Interviewer: The starting design is an antibody Fv against a transcriptional regulator from Bacillales, possibly just one domain of it.

Target: MIGKNICKIRKKKGLTITELANRAGIAKSYVSNIERDVNKNPSINVIEKIASVLEVDLKTLIDPESANETKLPQLDAEWIDLVNELKESGIKKEEIKEFKTLLEFIKWQNKQ

Starting design: VH: QITLKESGPTLVKPTQTLTLTCTFSGFVLNKDYISVSWIRQPPGKALEWLASIDSDDDKYYNPSLKSRLTVTKDTSKNQVVLTMTNMDPVDTATYYCARSDGTITGYWGQGTLVTVSS VL: DIQMTQSPSSLSTSVGDRVTITCRASQDIDNVLAWYQQKPGKAPKLLIYDASKLQSGVASRFSGSGSGTDFTFTISSLQPEDVATYFCQQSFINPYTFGQGTKLEIK

The two are predicted to dock like this:
């Protein structure tokens, strides 16, 4: 279960097992064992290392419902650029509600 | 049934390069969690891990020996090849190849004794 | 590198006795420790992986325990065919390292 969460998040972040293992400072074969559920109970210290590399909370790896509820889909560079342009244009936090309304309209329009 | 077998010279002179071939059967090196390792054991001493290679062509070397080691694979022949340069009498050992599934090394070759002597 | 220290280096005991061998890692290796049996002239045989999990086809008299840095391997009732050298291995961090071995003999 934790291994499936790690694998899912790693792939969404575009990391190979090799890259995750190198950044976590542990053997690739060990990460593979975790992802394949051969090692179902890695220590909290290992889980924390993996969570740090994946840039998620420890809770996200342990609780599958947290992984689904607390994360937006991974954004590509084009979406990140749009967000940065909006921020540079002076959009304030209070105006985000209006932006969400526009998004709801776009979603409704695409259903038509 | 999974088997691995080491082949190559059994006598090497100091300074020469050792080339060992691991030929395996019963599996192919096509899953990212499967790796083949080279491990040696000097007579009466502890085992020493030398190198590993997996299906992604990721290669790992014992840092104390990294400058002398090269591991490669030939997927079409089910072979993994170890090259070790500048051999010395202290390198006299039995050399094993082994298959690992993740961290679990369950399949070993019979080993081949390599003697380094003038 | 992670140093693996086994104790004792050799042991001589009687058939039916309980055998205990310890392995200490120089730093935390989680539970990523294996125990191997090696008979003269033969390749190592995997007995225990992940510190306590019995490899398929291995007799139930073999067991392991521990985590972190301190690990124990046990033969509950020694049999004549258990004469061998036993050693531990960590595969938590590269390079993988092995203990020096414990030579087990029967009196």

How does it sit?

Designer: On a mostly helical patch. Numbering runs sequentially along each chain, and binder residues are marked VH or VL. In CDR-H2, VH D54, D56 and D58 form salt bridges with target K28, while VH Y60 rests against it. VH T103 lies across target S29, Y30 and N33, and VL D30, V32 and F92 gather around that same tyrosine. All structures and binding effects here are computed predictions, not measurements.

Interviewer: Does VH D32E/G102L with VL N94D do anything to binding?

Designer: The original residues only graze the target: VH D32 at I17 and K28, VH G102 at S29, N33 and R36, and VL N94 at A27. The changes weaken predicted binding. No reliable pose emerges, so the cause is unclear.

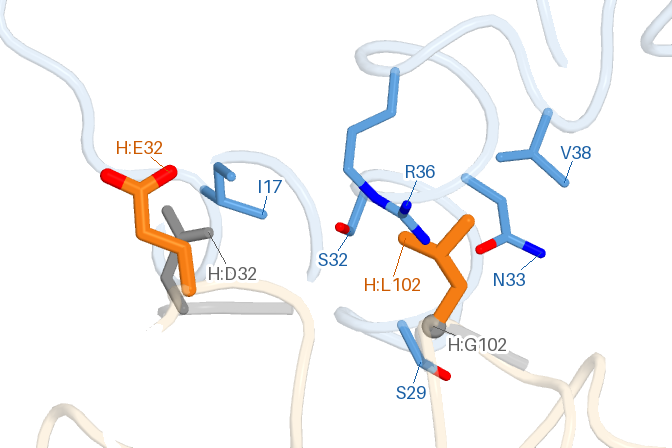
VH D32E/G102L laid onto the earlier pose near target I17, S29, N33 and R36, with old side chains gray, new ones orange and target residues blue. These views use one predicted model apiece and draw its polar contacts as dashes; the discussion ignores those that don't recur across predictions.

Interviewer: Sort VL D30P/F92V/Y96Q: stronger binder, weaker binder, or no change?

Designer: VL D30 and Y96 hydrogen-bond to target Y30 and S29 respectively, and VL F92 covers target I26, Y30 and V46. A weaker binder, by prediction. Its placement is uncertain, but giving up two aromatic rings and a hydrogen-bonding carboxylate may loosen the light chain's hold.

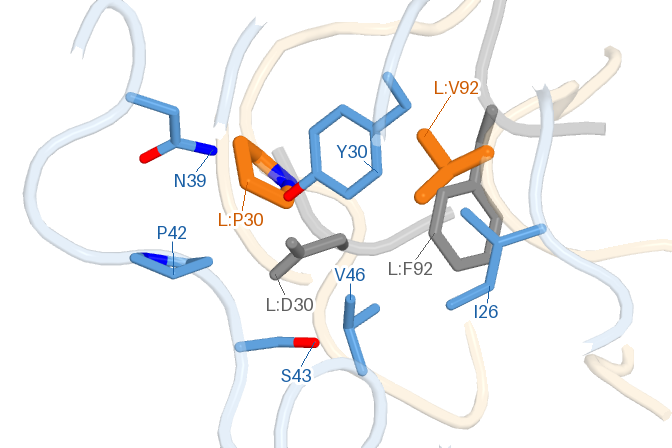
VL D30P/F92V beside target I26, Y30 and V46.

Interviewer: After VH Y33Q/D101S with VL D30W, does the binder attach better?

Designer: VH Y33 leans on target R36, VH D101 skims target N33 and R36, and VL D30 meets target Y30 and V46. No, it is predicted to attach far less well, with no dependable pose. Tryptophan may be too bulky there, though any of the changes could be responsible.

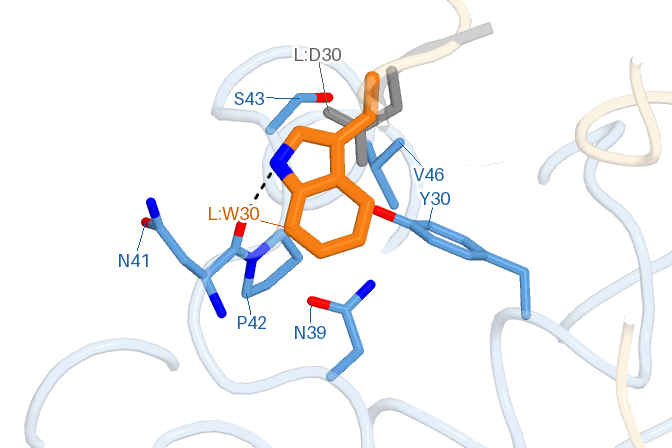
VL D30W near target Y30, S43 and V46.

Interviewer: Does VH D54G/D56S/D58E affect binding at all?

Designer: All three aspartates pair with target K28, and VH D58 also hydrogen-bonds to target T18. Yes, it greatly weakens predicted binding. The pose is unresolved, but removing two negative charges and lengthening the third side chain probably dismantles the lysine's acidic cradle.

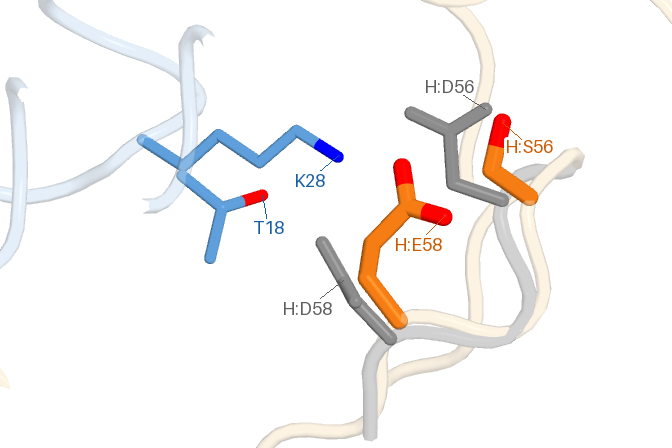
VH D56S/D58E laid onto the earlier pose, with target T18 and K28.

Interviewer: Where does VH Y33R/Y60F belong: stronger, weaker or unchanged?

Designer: Those tyrosines rest against target R36 and K28 respectively. Stronger, in the prediction, so this becomes the current lead. VH F60 keeps the lysine contact, suggesting the hydroxyl is dispensable. VH R33 still touches target R36 but brings two positive charges together, so the contacts don't explain the gain.

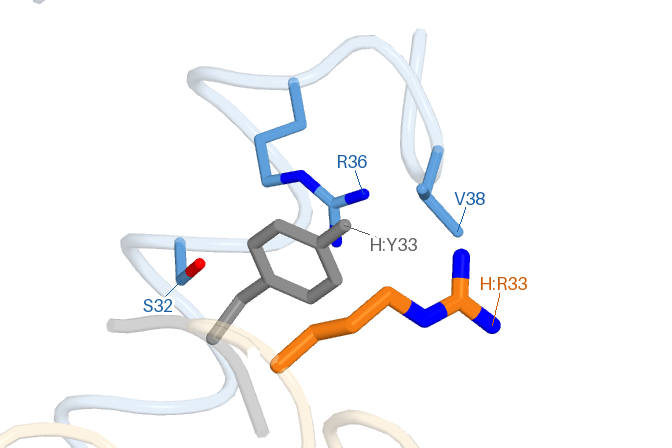
VH Y33R near target S32, R36 and V38.

Interviewer: Does adding VH D56V and VL D30Q make it attach better?

Designer: VH D56 pairs with target K28, and VL D30 hydrogen-bonds to target Y30. No, it is expected to attach far less well. There is no trustworthy pose, but both changes remove a carboxylate that has a partner, which is a plausible cost.

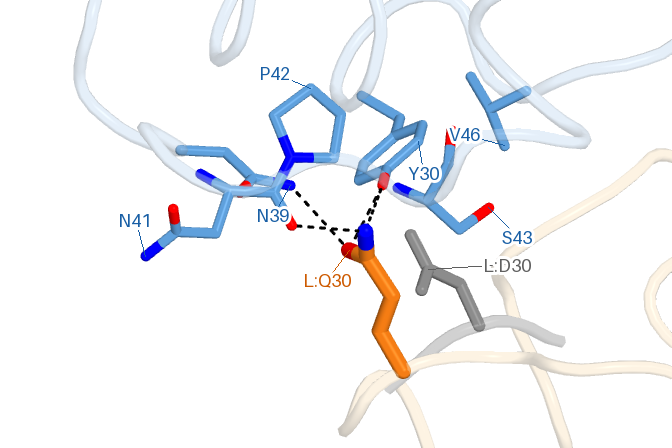
VL D30Q beside target Y30, P42 and S43.

Interviewer: Does VH D54G with VL F92I/Y96F do anything?

Designer: VH D54 bridges to target K28, VL F92 covers target I26, Y30 and V46, and VL Y96 hydrogen-bonds to target S29. Yes, it strengthens predicted binding and becomes the current lead. VL I92 retains target Y30 and V46 and a backbone hydrogen bond to target A27, which VL F96 now touches. The pose shifts: VH K59 and F60 reach target N22, while VH D56 loses its salt bridge and VH R33 leaves target R36. New contacts and less repulsion may outweigh the lost bridges.

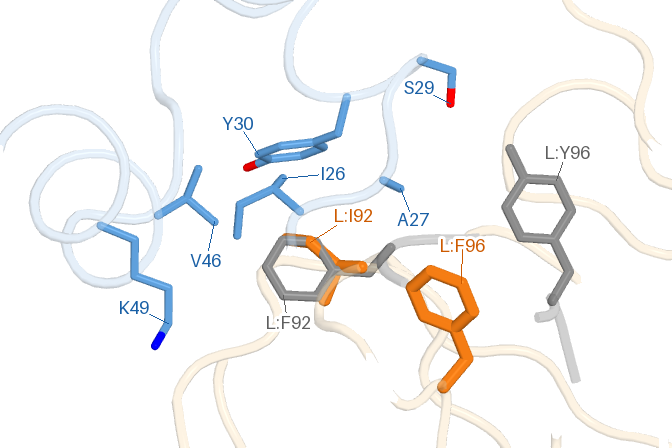
VL F92I/Y96F with target A27, S29, Y30 and V46.

Interviewer: Stronger, weaker or no change for VH F60W/G102S with VL I93T?

Designer: VH F60 now lies against target A21 and N22, VH G102 brushes target S29, and VL I93 contacts target K49. A much weaker binder is predicted, without a settled pose. Crowding by the larger VH side chains is one possibility.

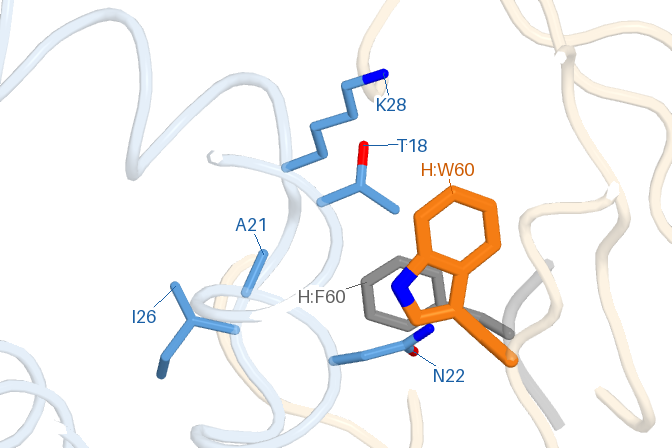
VH F60W near target A21, N22 and K28.

Interviewer: Does it attach better after VL I92F/I93A?

Designer: VL I92 touches target Y30 and V46, and VL I93 touches target K49. No, it is modelled as attaching less well. VL F92 adds target I26, but VL A93 makes only glancing contact. The pose moves, separating VH K59 from target N22 and VH F60 from target A21, and those losses may outweigh the added packing.

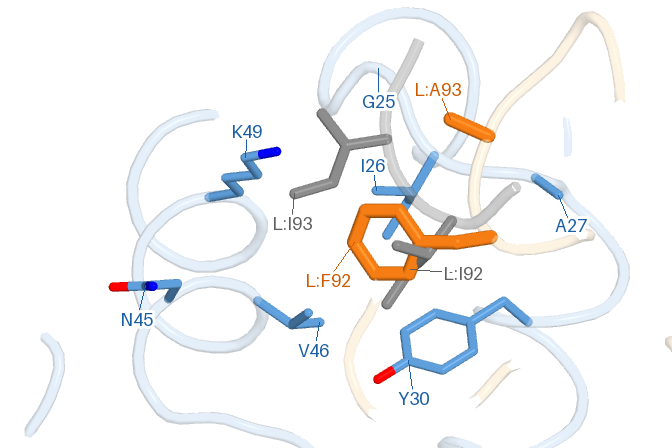
VL I92F/I93A beside target I26, Y30, V46 and K49.

Interviewer: Does VH K59S/F60T with VL F96A alter binding?

Designer: The VH K59 backbone hydrogen-bonds to target N22, VH F60 meets target A21 and N22, and VL F96 meets target A27. Yes, predicted binding falls sharply. The smaller residues hardly reach the target, and the salt bridge to K28 passes from VH D58 to VH D56. Removing both rings probably leaves the interface underfilled.

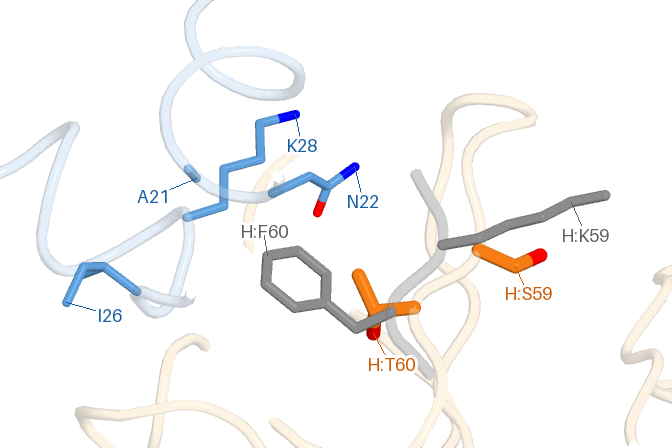
VH K59S/F60T near target A21 and N22.

Interviewer: How would you sort VL D28R/I93L?

Designer: VL D28 hydrogen-bonds to target S43 and, through its backbone, to target N45, while VL I93 rests on target K49. As a far weaker binder, by prediction. The pose is uncertain, though swapping a short acid for a long, positive arginine could disrupt those bonds.

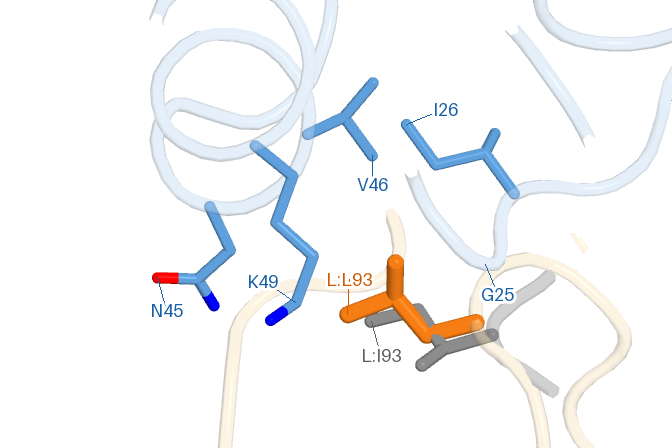
VL I93L near target N45, V46 and K49.

Interviewer: Is attachment better with VH F60N and VL N94Q?

Designer: VH F60 sits against target A21 and N22, and VL N94 shares a backbone hydrogen bond with target G25. No, predicted attachment is poorer. VL Q94 preserves that bond, and VH N60 hydrogen-bonds to target N22, but VH K59 loses its bond there and VH D58 loses its salt bridge. A polar contact seems a poor substitute for the ring.

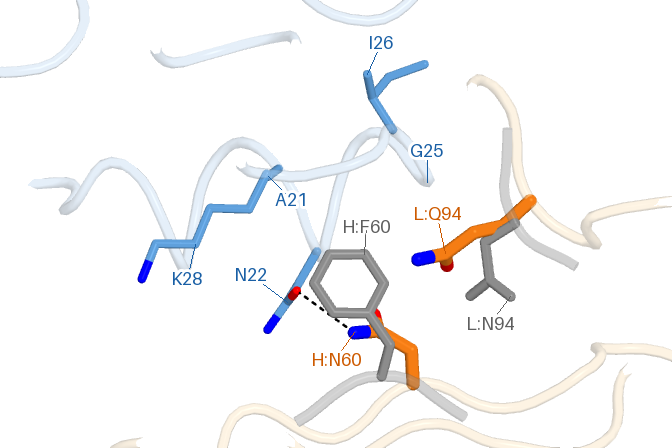
VH F60N and VL N94Q with target A21, N22 and G25.

Interviewer: Does VH V28P/G54D with VL I93A make any difference?

Designer: Neither VH residue has a lasting target contact, and VL I93 touches target K49. Yes, it strengthens computed binding, making this the current lead. The pose shifts, and VH D54 and D56 both pair with target K28, although VH R33 is back beside target R36. VH P28 stays off the target, and VL A93 only skims it. The restored salt bridges are a likely reason, but no design isolates them.

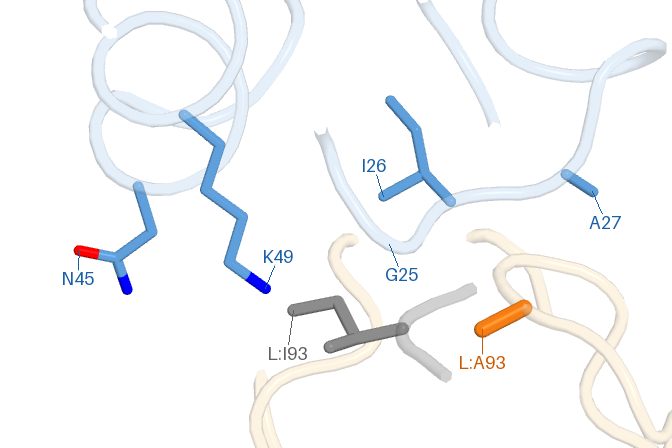
VL I93A beside target G25, I26, A27 and K49.

Interviewer: Which bin for VH R33Y with VL I92F: stronger, weaker or unchanged?

Designer: VH R33 presses against the like-charged target R36, and VL I92 contacts target Y30 and A27. A stronger predicted binder, and now the current lead. VH Y33 keeps its contact without the repulsion, and VL F92 adds target I26 and V46. Either could help. Since VL I92F also appears in a losing design, its value may depend on the surrounding residues.

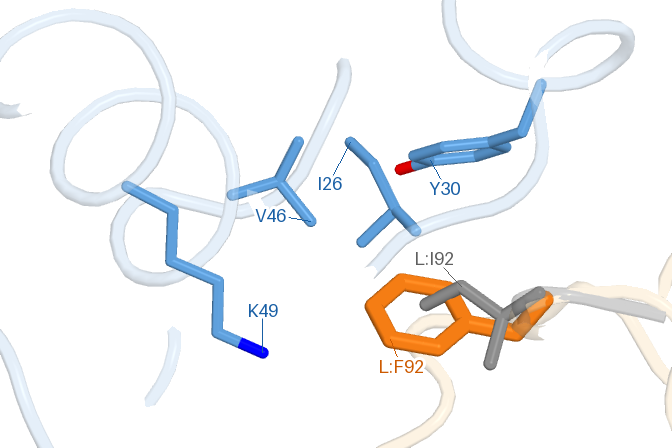
VL I92F, with the old binder laid onto the new pose, near target I26, Y30 and V46.

Interviewer: Does the binder attach better after VH D58L/F60Y with VL F92M?

Designer: VH D58 bonds to target T18 and K28, VH F60 flanks that lysine, and VL F92 spans target I26, Y30 and V46. No, it is predicted to attach far less well, and no clear pose forms. The starting design accommodates VH Y60, so I suspect the lost acid or the lost VL ring.

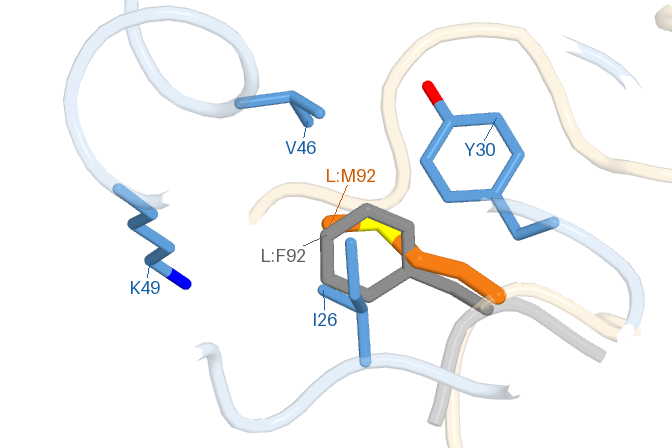
VL F92M beside target I26, Y30 and V46.

Interviewer: Does VH Y33R with VL F92R do anything to binding?

Designer: VH Y33 lies on target R36, and VL F92 on the hydrophobic patch around target Y30. Yes, it weakens predicted binding severely. VH R33 gains hydrogen bonds to target S32 and N33 but sits by R36. VL R92 loses target I26 and V46 and approaches the positive K49. Because VH R33 occurs in earlier leads, charge at VL 92 looks like the larger problem.

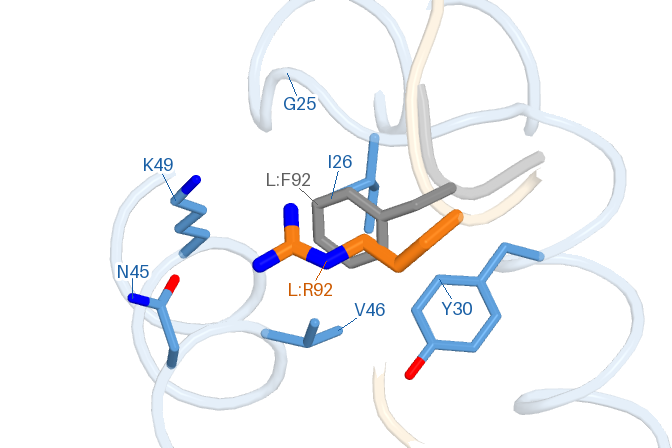
VL F92R near target Y30, V46 and K49.

Interviewer: And VH F60S with VL A93K: stronger, weaker or no change?

Designer: VH F60 rests against target K28, and VL A93 grazes target G25, I26 and A27. Much weaker, according to the prediction. VH S60 loses touch with the target and VL K93 scarcely reaches it. Lost ring packing may be the cost, and a new salt bridge from VH D101 to target R36 doesn't rescue the design.

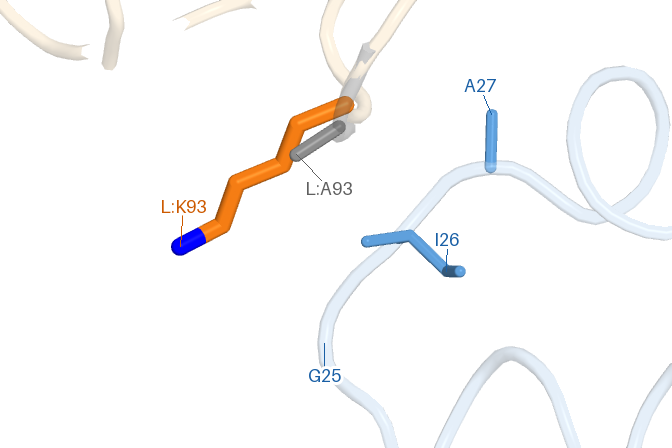
VL A93K beside target G25, I26 and A27.

Interviewer: Which design is best overall?

Designer: The current lead, which differs from the start by VH V28P/Y60F and VL I93A/Y96F. It is predicted to bind far better than the start, with a confidently modelled interface.

Final design: VH: QITLKESGPTLVKPTQTLTLTCTFSGFPLNKDYISVSWIRQPPGKALEWLASIDSDDDKFYNPSLKSRLTVTKDTSKNQVVLTMTNMDPVDTATYYCARSDGTITGYWGQGTLVTVSS VL: DIQMTQSPSSLSTSVGDRVTITCRASQDIDNVLAWYQQKPGKAPKLLIYDASKLQSGVASRFSGSGSGTDFTFTISSLQPEDVATYFCQQSFANPFTFGQGTKLEIK

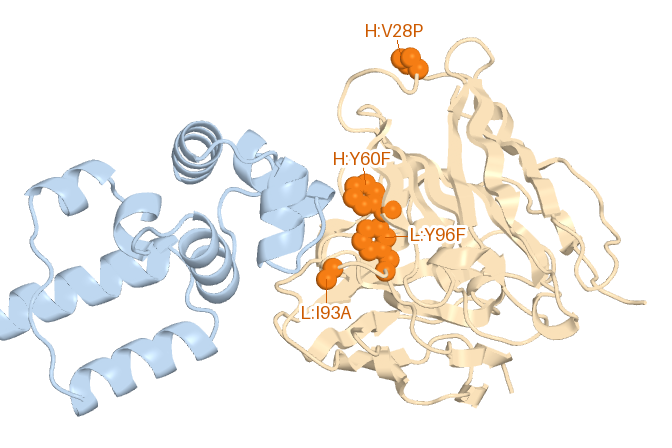
The whole final complex, with the target pale blue, the binder pale orange and side chains that differ from the start as orange spheres.

Interviewer: What does this target want from a binder?

Designer: The predictions favor two anchors. One surrounds target K28 with aspartates at VH 54, 56 and 58 and a phenylalanine at VH 60, suiting lysine's charged tip and hydrocarbon stem. The other covers target I26, Y30 and V46 with a hydrophobic residue at VL 92, phenylalanine in the best design, though isoleucine also serves.

Around these, they favor VL F96 against target A27, an uncharged VH Y33 against target R36, and hydrogen bonds from VL D28, VL D30 and VH T103. They disfavor designs that strip several acids from CDR-H2, shrink VH 60, replace VL D30 or put positive charge near target K49. These preferences are inferred from grouped changes, and the pose can shift, so each needs judging alongside its neighbors.